Editing a minibinder against a DUF4351 protein

The target was a DUF4351 domain-containing protein from Cyanophyceae.

Target sequence: MSSLYFQAELSTILPQQQEGVMEIVTSWMEQGMRQATVSLVQRLLNRRCGGISPELDLAVQQLSTPQLEELSEALLDFTSEADLVAWLNERTEG

Starting binder: MSREELEREARKVLRRILRMIMEEPGAENSPRIREMMQLYDALIYLIENGKLRLASAALSVIKEI

Computed backbone of the complex, before any changes:
């Protein structure tokens, strides 16, 4: 993603630690941006809605990448789980 | 928050993650640290794409982990 920030901060730690840190972070980079977006959406929904049901959480995980990005913007205005339900229903032509 | 403020805070988050990796035994097997790095990647993506309101929300989430 932004390798410039990572390289800059890596250069500020002791040289003998840099290789080990690099190896760990590199092994994690295979997770991809979709998984990062899902993780963020789940955290934000929990904060804004006080938690969401497992059924709704699964539905969120099954959204396409464009739908996840759309949800991530919309959820900033959510105040309850009902807002997520309403948002999801609009996508199923309810 | 301005883009510049978000960038400064994002660099602080990265420094915290790197310190945790260096200081915690078994950090490579830590789901918590791995998730913090995931969320950091998302934060950077949002800042770079000008999604500053969402980036601010992501930063707030990361700080509470």
């Amino acid at each position: 993603m932004s390798s410039l920030y990572f390289q800059a901060e890596l250069s500020t730690i002791l040289p003998q630690q840099q290789e080990g840190v690099m190896e760990i972070v590199t092994s994690w980079m295979e997770q991809g941006m979709r998984q990062a977006t899902v993780s963020l959406v789940q955290r934000l929904l929990n904060r804004r809605c006080g938690g969401i049901s497992p059924e709704l959480d699964l539905a969120v995980q099954q959204l396409s990448t464009p739908q996840l990005e759309e949800l991530s913007e919309a959820l900033l205005d959510f105040t309850s789980e009902a807002d997520l339900v309403a948002w999801l229903n609009e996508r199923t032509e309810g | 928050m301005s883009r510049e403020e978000l960038e400064r805070e994002a660099r602080k988050v990265l420094r915290r993650i790197l310190r945790m990796i260096m200081e915690e035994p078994g950090a490579e097997n830590s789901p918590r640290i791995r998730e913090m790095m995931q969320l950091y990647d998302a934060l950077i993506y949002l800042i770079e794409n000008g999604k500053l309101r969402l980036a601010s929300a992501a930063l707030s989430v990361i700080k509470e982990i």

All structures and effects on binding described here were computed by a prediction model, and none was measured at the bench.

The first mutant, R15Q in binder helix 1, ranked about level with its parent, the starting design. R15 had formed a salt bridge with target E9, and glutamine stayed against E9 with a hydrogen bond instead. The bridge from binder R11 to E9 also disappeared, suggesting that charge pairing here mattered little. The edit was not kept.

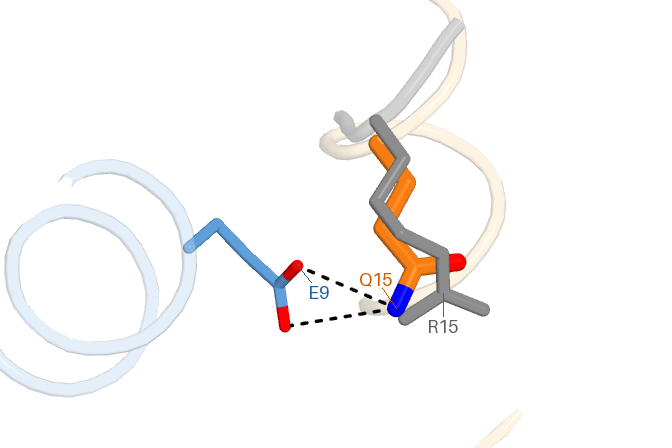
R15Q beside target E9, with the old side chain in gray, the new one in orange and the target residue in blue. Throughout, dashed lines are the polar contacts of just the one model drawn; a bond that most other predictions lack is treated as absent in the text.

A42Y, in helix 2, was predicted to strengthen binding. Alanine had hardly reached target M33, A36 and L40, whereas tyrosine lay against all of them and T37. The ring probably filled spare room over this largely nonpolar patch. Nearby, binder Q38 shifted from target Q31 and A36 toward W28. This mutant became the parent.

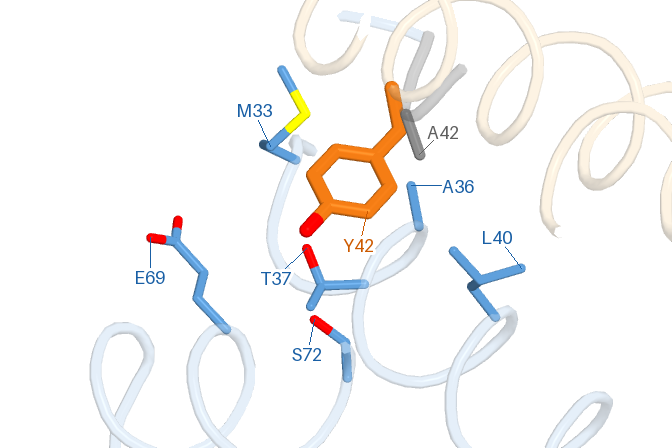
A42Y with target M33, A36, T37 and L40.

E35N, also in helix 2, ranked worse than the parent and was dropped. Glutamate had rested against target S39 and R43, hydrogen bonding to the serine and forming a salt bridge with the arginine. Asparagine hydrogen bonded to both but lost the packing and the charge pair, so length, negative charge or both appeared useful here.

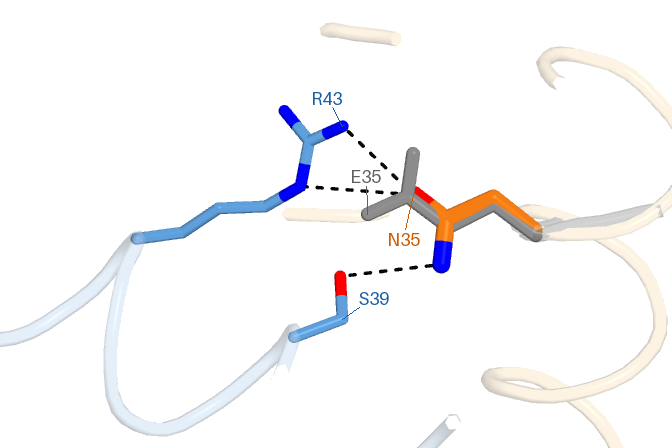
E35N with target S39 and R43.

R15S+L54F+E64Q was far inferior by the score and was discarded. In helix 3, phenylalanine at 54 still met target L40 and S72 but traded L76 for L44. Glutamine at 64 gave up the salt bridge to target R47, and binder S60 lost its backbone hydrogen bond to that residue. Serine at 15 held target E9 by only a hydrogen bond. A poor fit of the rigid ring was plausible, but no edit was isolated.

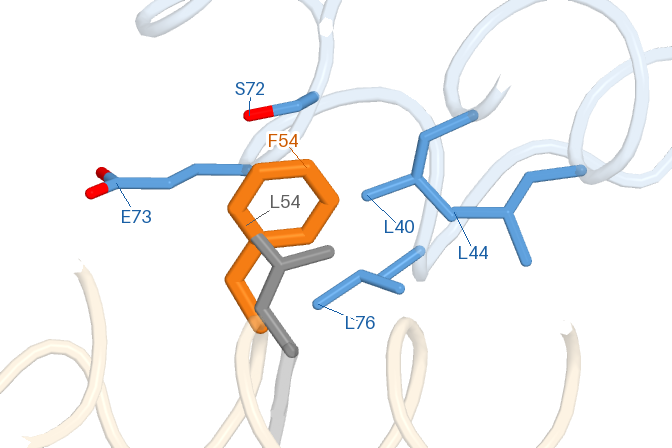
L54F with target L40, L44, S72 and L76.

For E7Y+M22V+D41N, the predicted effect was positive. In helix 1, tyrosine at 7 stayed against target Y5 without glutamate's hydrogen bond, and valine at 22 touched target I13 but no longer Q17. In helix 2, asparagine at 41 met target M29 as aspartate had. These contacts did not explain the gain, though removing negative charge beside largely nonpolar side chains may have helped. All three edits passed into the parent.

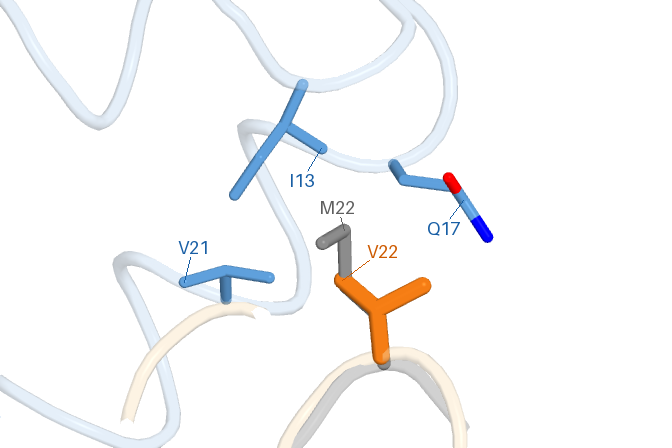
M22V with target I13, Q17 and V21.

L39D+A57F+V61M ranked far worse and was rejected. In the parent, L39 in helix 2 had covered target A36 and L40, while A57 and V61 in helix 3 together met target L40, R43 and L44. The mutant could not be placed reliably on the target, so its contacts were unknown. A buried charge, added bulk or both may have disrupted this hydrophobic cluster.

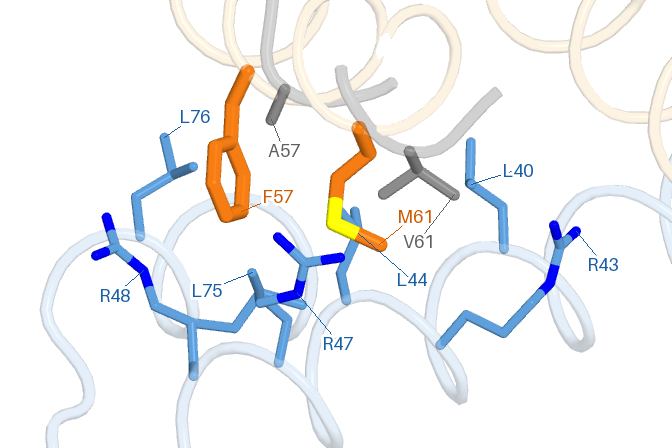
V61M and A57F with target L40, R43, L44, R47 and L76.

E35N+E64T+I65D was predicted to weaken binding greatly, and the parent stood. Positions 35 and 64 exchanged their salt bridges to target R43 and R47, respectively, for hydrogen bonds. At the binder's C terminus, aspartate paired with R43 where isoleucine had packed against it. That new bridge evidently did not make up for the losses. E35N had been unfavorable alone and probably contributed.

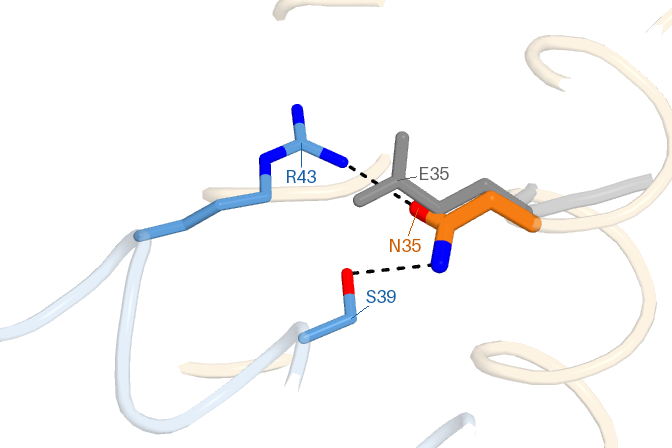
E35N, from the combined mutant, with target S39 and R43.

R11L, in helix 1, had a neutral predicted effect and was not adopted. Leucine preserved arginine's packing against target Y5 and E9 but could not form its salt bridge to E9. As with R15Q, that charge pair looked dispensable.

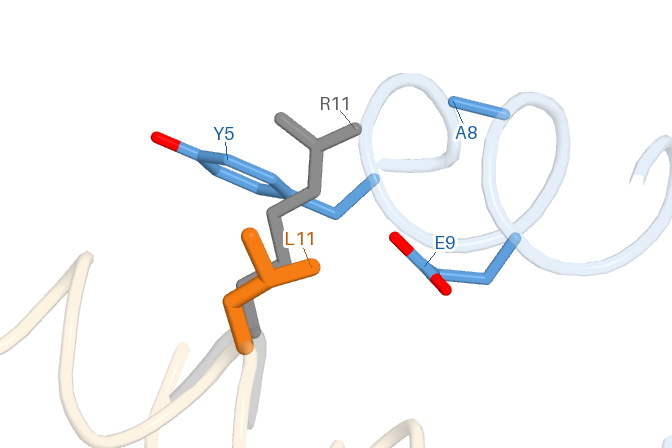
R11L with target Y5, A8 and E9.

E64G, at the end of helix 3, ranked alongside the parent, which was retained. The salt bridge to target R47 vanished, while binder V61 gained contact with R47. Loss of this bridge alone was therefore unlikely to explain the large drops in the mutants containing E64Q or E64T.

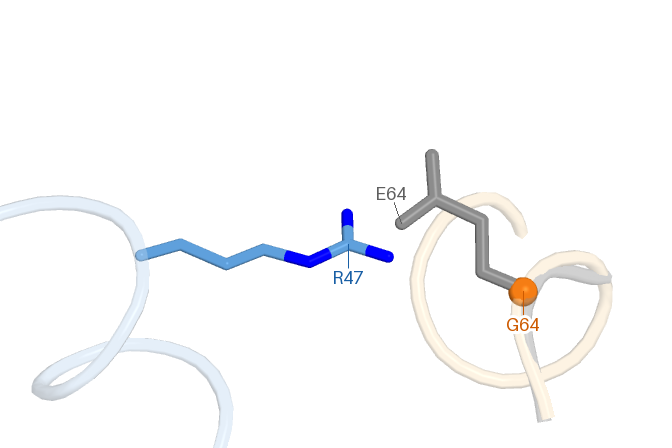
E64G with target R47.

The predicted effect of R34H+L46Y+E64N was strongly negative, and it was set aside. In helix 2, histidine at 34 kept target W28 and added Q31, and tyrosine at 46 pressed on target L40, which leucine had only grazed. Asparagine at 64 lost the bridge to target R47. Contacts also shifted along helix 2, with binder M37 leaving target M29 and binder L39 leaving target A36. Since E64G had been tolerated, the helix 2 edits were the likelier cause, though neither was tested alone.

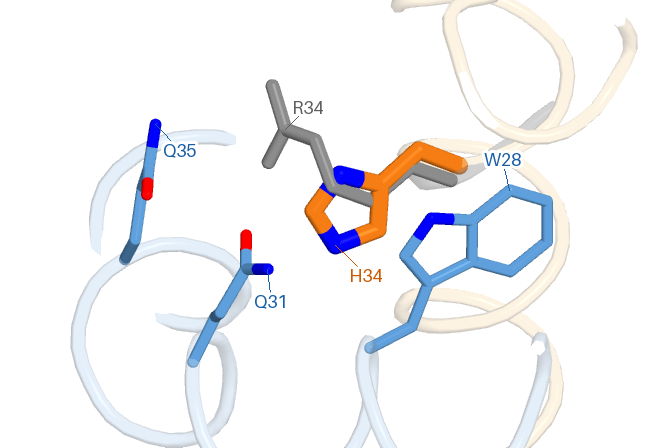
R34H with target W28, Q31 and Q35.

R11S was comparable to the parent by the score and was not kept. Serine lost the salt bridge and nearly all of arginine's contact with target Y5 and E9. Together with R11L, this implied that position 11 needed neither charge nor bulk.

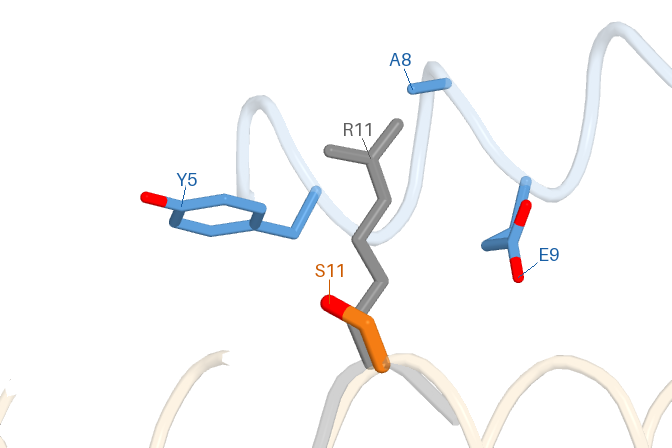
R11S with target Y5, A8 and E9.

I44S, in helix 2, was superior by the score. In the parent, isoleucine had made no consistent contact with the target. Serine sat against target S3 and L4 and hydrogen bonded to the L4 backbone. Binder Y40 also gained a hydrogen bond to that backbone, and binder I47 met L4. The small polar side chain probably let the target's N-terminal loop settle closer. This mutant became the parent.

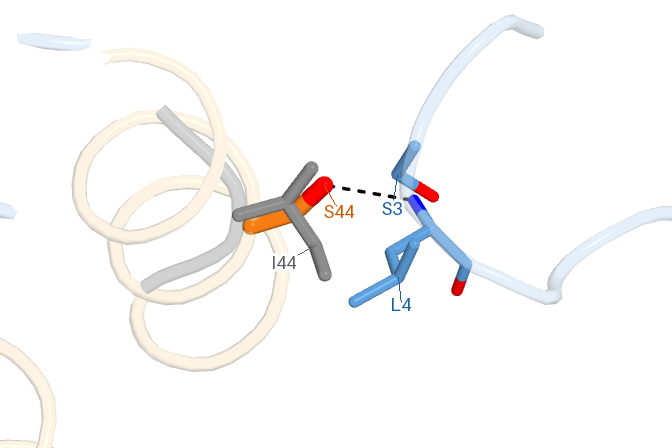
I44S with target S3 and L4.

Q38S, in helix 2, left predicted binding about unchanged and was not carried forward. Glutamine had touched target M29 and Q35 and hydrogen bonded to Q35 and the W28 backbone, whereas serine merely brushed target A36. Those bonds may have gained little over bonds to water.

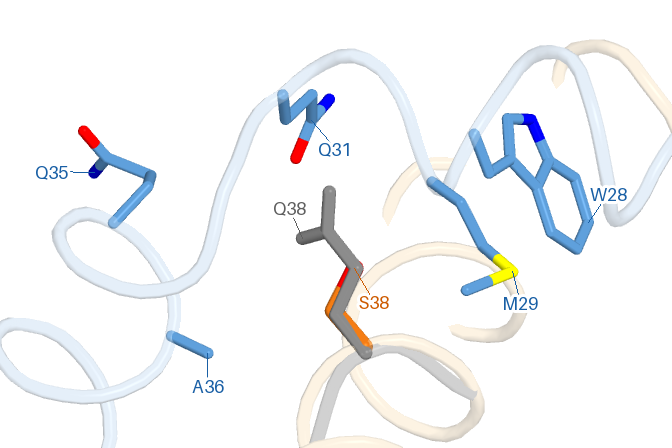
Q38S with target W28, M29, Q35 and A36.

V22I ranked about the same as the parent, so valine stayed. Both branched side chains rested on target I13. Elsewhere, binder Y7 gained target L4 and binder I21 lost target V21, and the extra carbon brought no evident benefit.

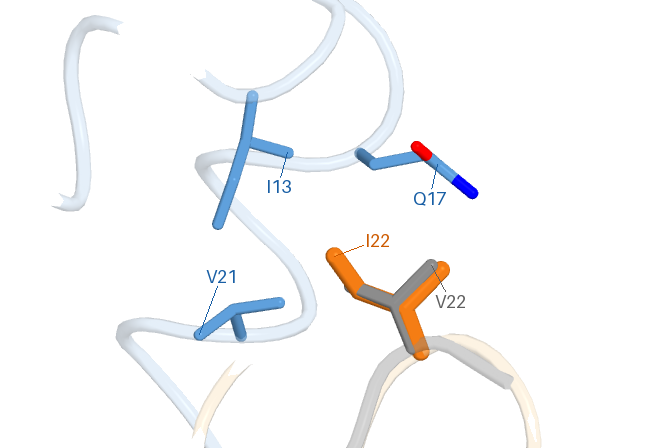
V22I with target I13, Q17 and V21.

A58L, in helix 3, was predicted to weaken binding sharply and was rejected. Leucine touched target L40 just as alanine had, but binder V61 lost L40 and picked up target R47. Alanine probably already filled the available space, so that a larger side chain wedged the helices apart. At position 42, by contrast, alanine had scarcely reached the target and left room to grow.

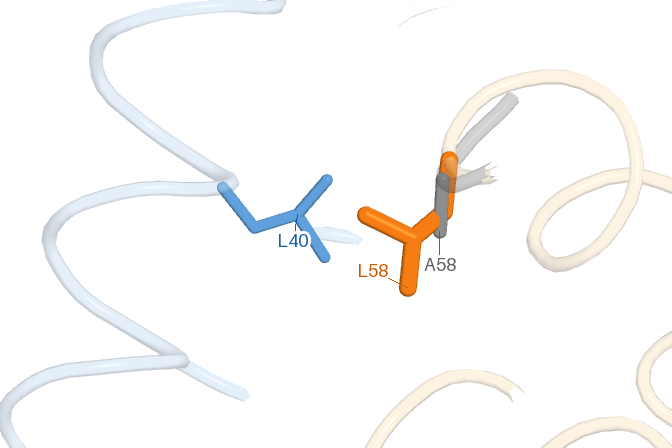
A58L with target L40.

E28D+E48K+I65M made no clear difference by the score, and the parent stood. Aspartate at loop position 28 kept target I24, and methionine at 65 kept target R43. In helix 2, lysine at 48 hydrogen bonded to the target S2 backbone and lay against L4, residues that glutamate had hardly reached. Those contacts either added little or were offset by the other edits.

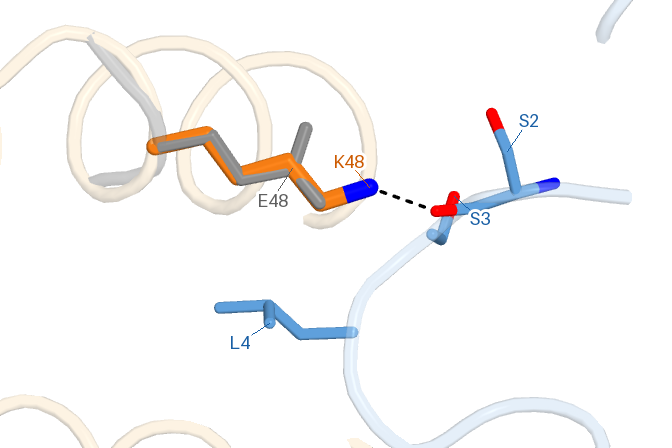
E48K with target S2, S3 and L4.

The best design overall carried E7Y+M22V+D41N+A42Y+I44S. It ranked far better than the start, and its interface was predicted with confidence.

Final binder: MSREELYREARKVLRRILRMIVEEPGAENSPRIREMMQLYNYLSYLIENGKLRLASAALSVIKEI

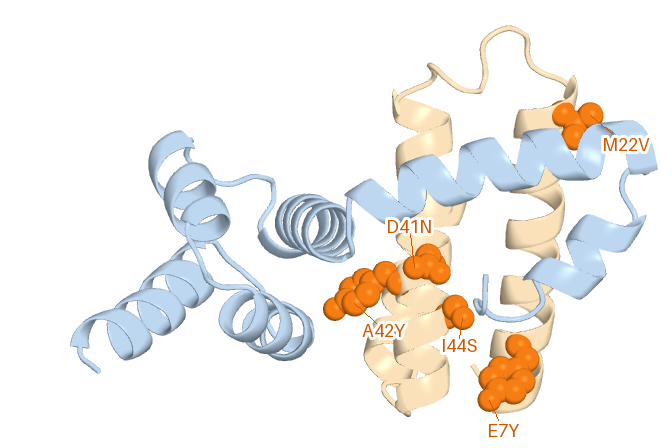
The final complex, with the target in pale blue, the binder in pale orange and side chains that differ from the start as orange spheres.

Against this target, the predictions favored a closely fitted hydrophobic surface around target L40. That meant a large ring at binder position 42, reaching target M33 and T37, and a small alanine at 58. Binder L39, L54, A57 and V61 completed the cluster, though they were edited only in combinations. A small hydrogen-bonding residue at 44 suited the target's N-terminal loop, and glutamate was preferred to asparagine at 35, opposite target R43. Binder L14 and L18 against target F6, and binder I21, I33 and M37 against target W28, supplied further nonpolar contact but were never varied. Binder Y7, V22 and N41 were favored as a set.

The predictions tolerated losing the polar contacts at binder positions 11, 15, 38 or 64 in single edits, so a modelled salt bridge or hydrogen bond was a poor guide to importance. They argued against added bulk at 58, shortening and neutralizing 35, and combinations that brought charge or larger side chains into the already packed region around target L40 and L44.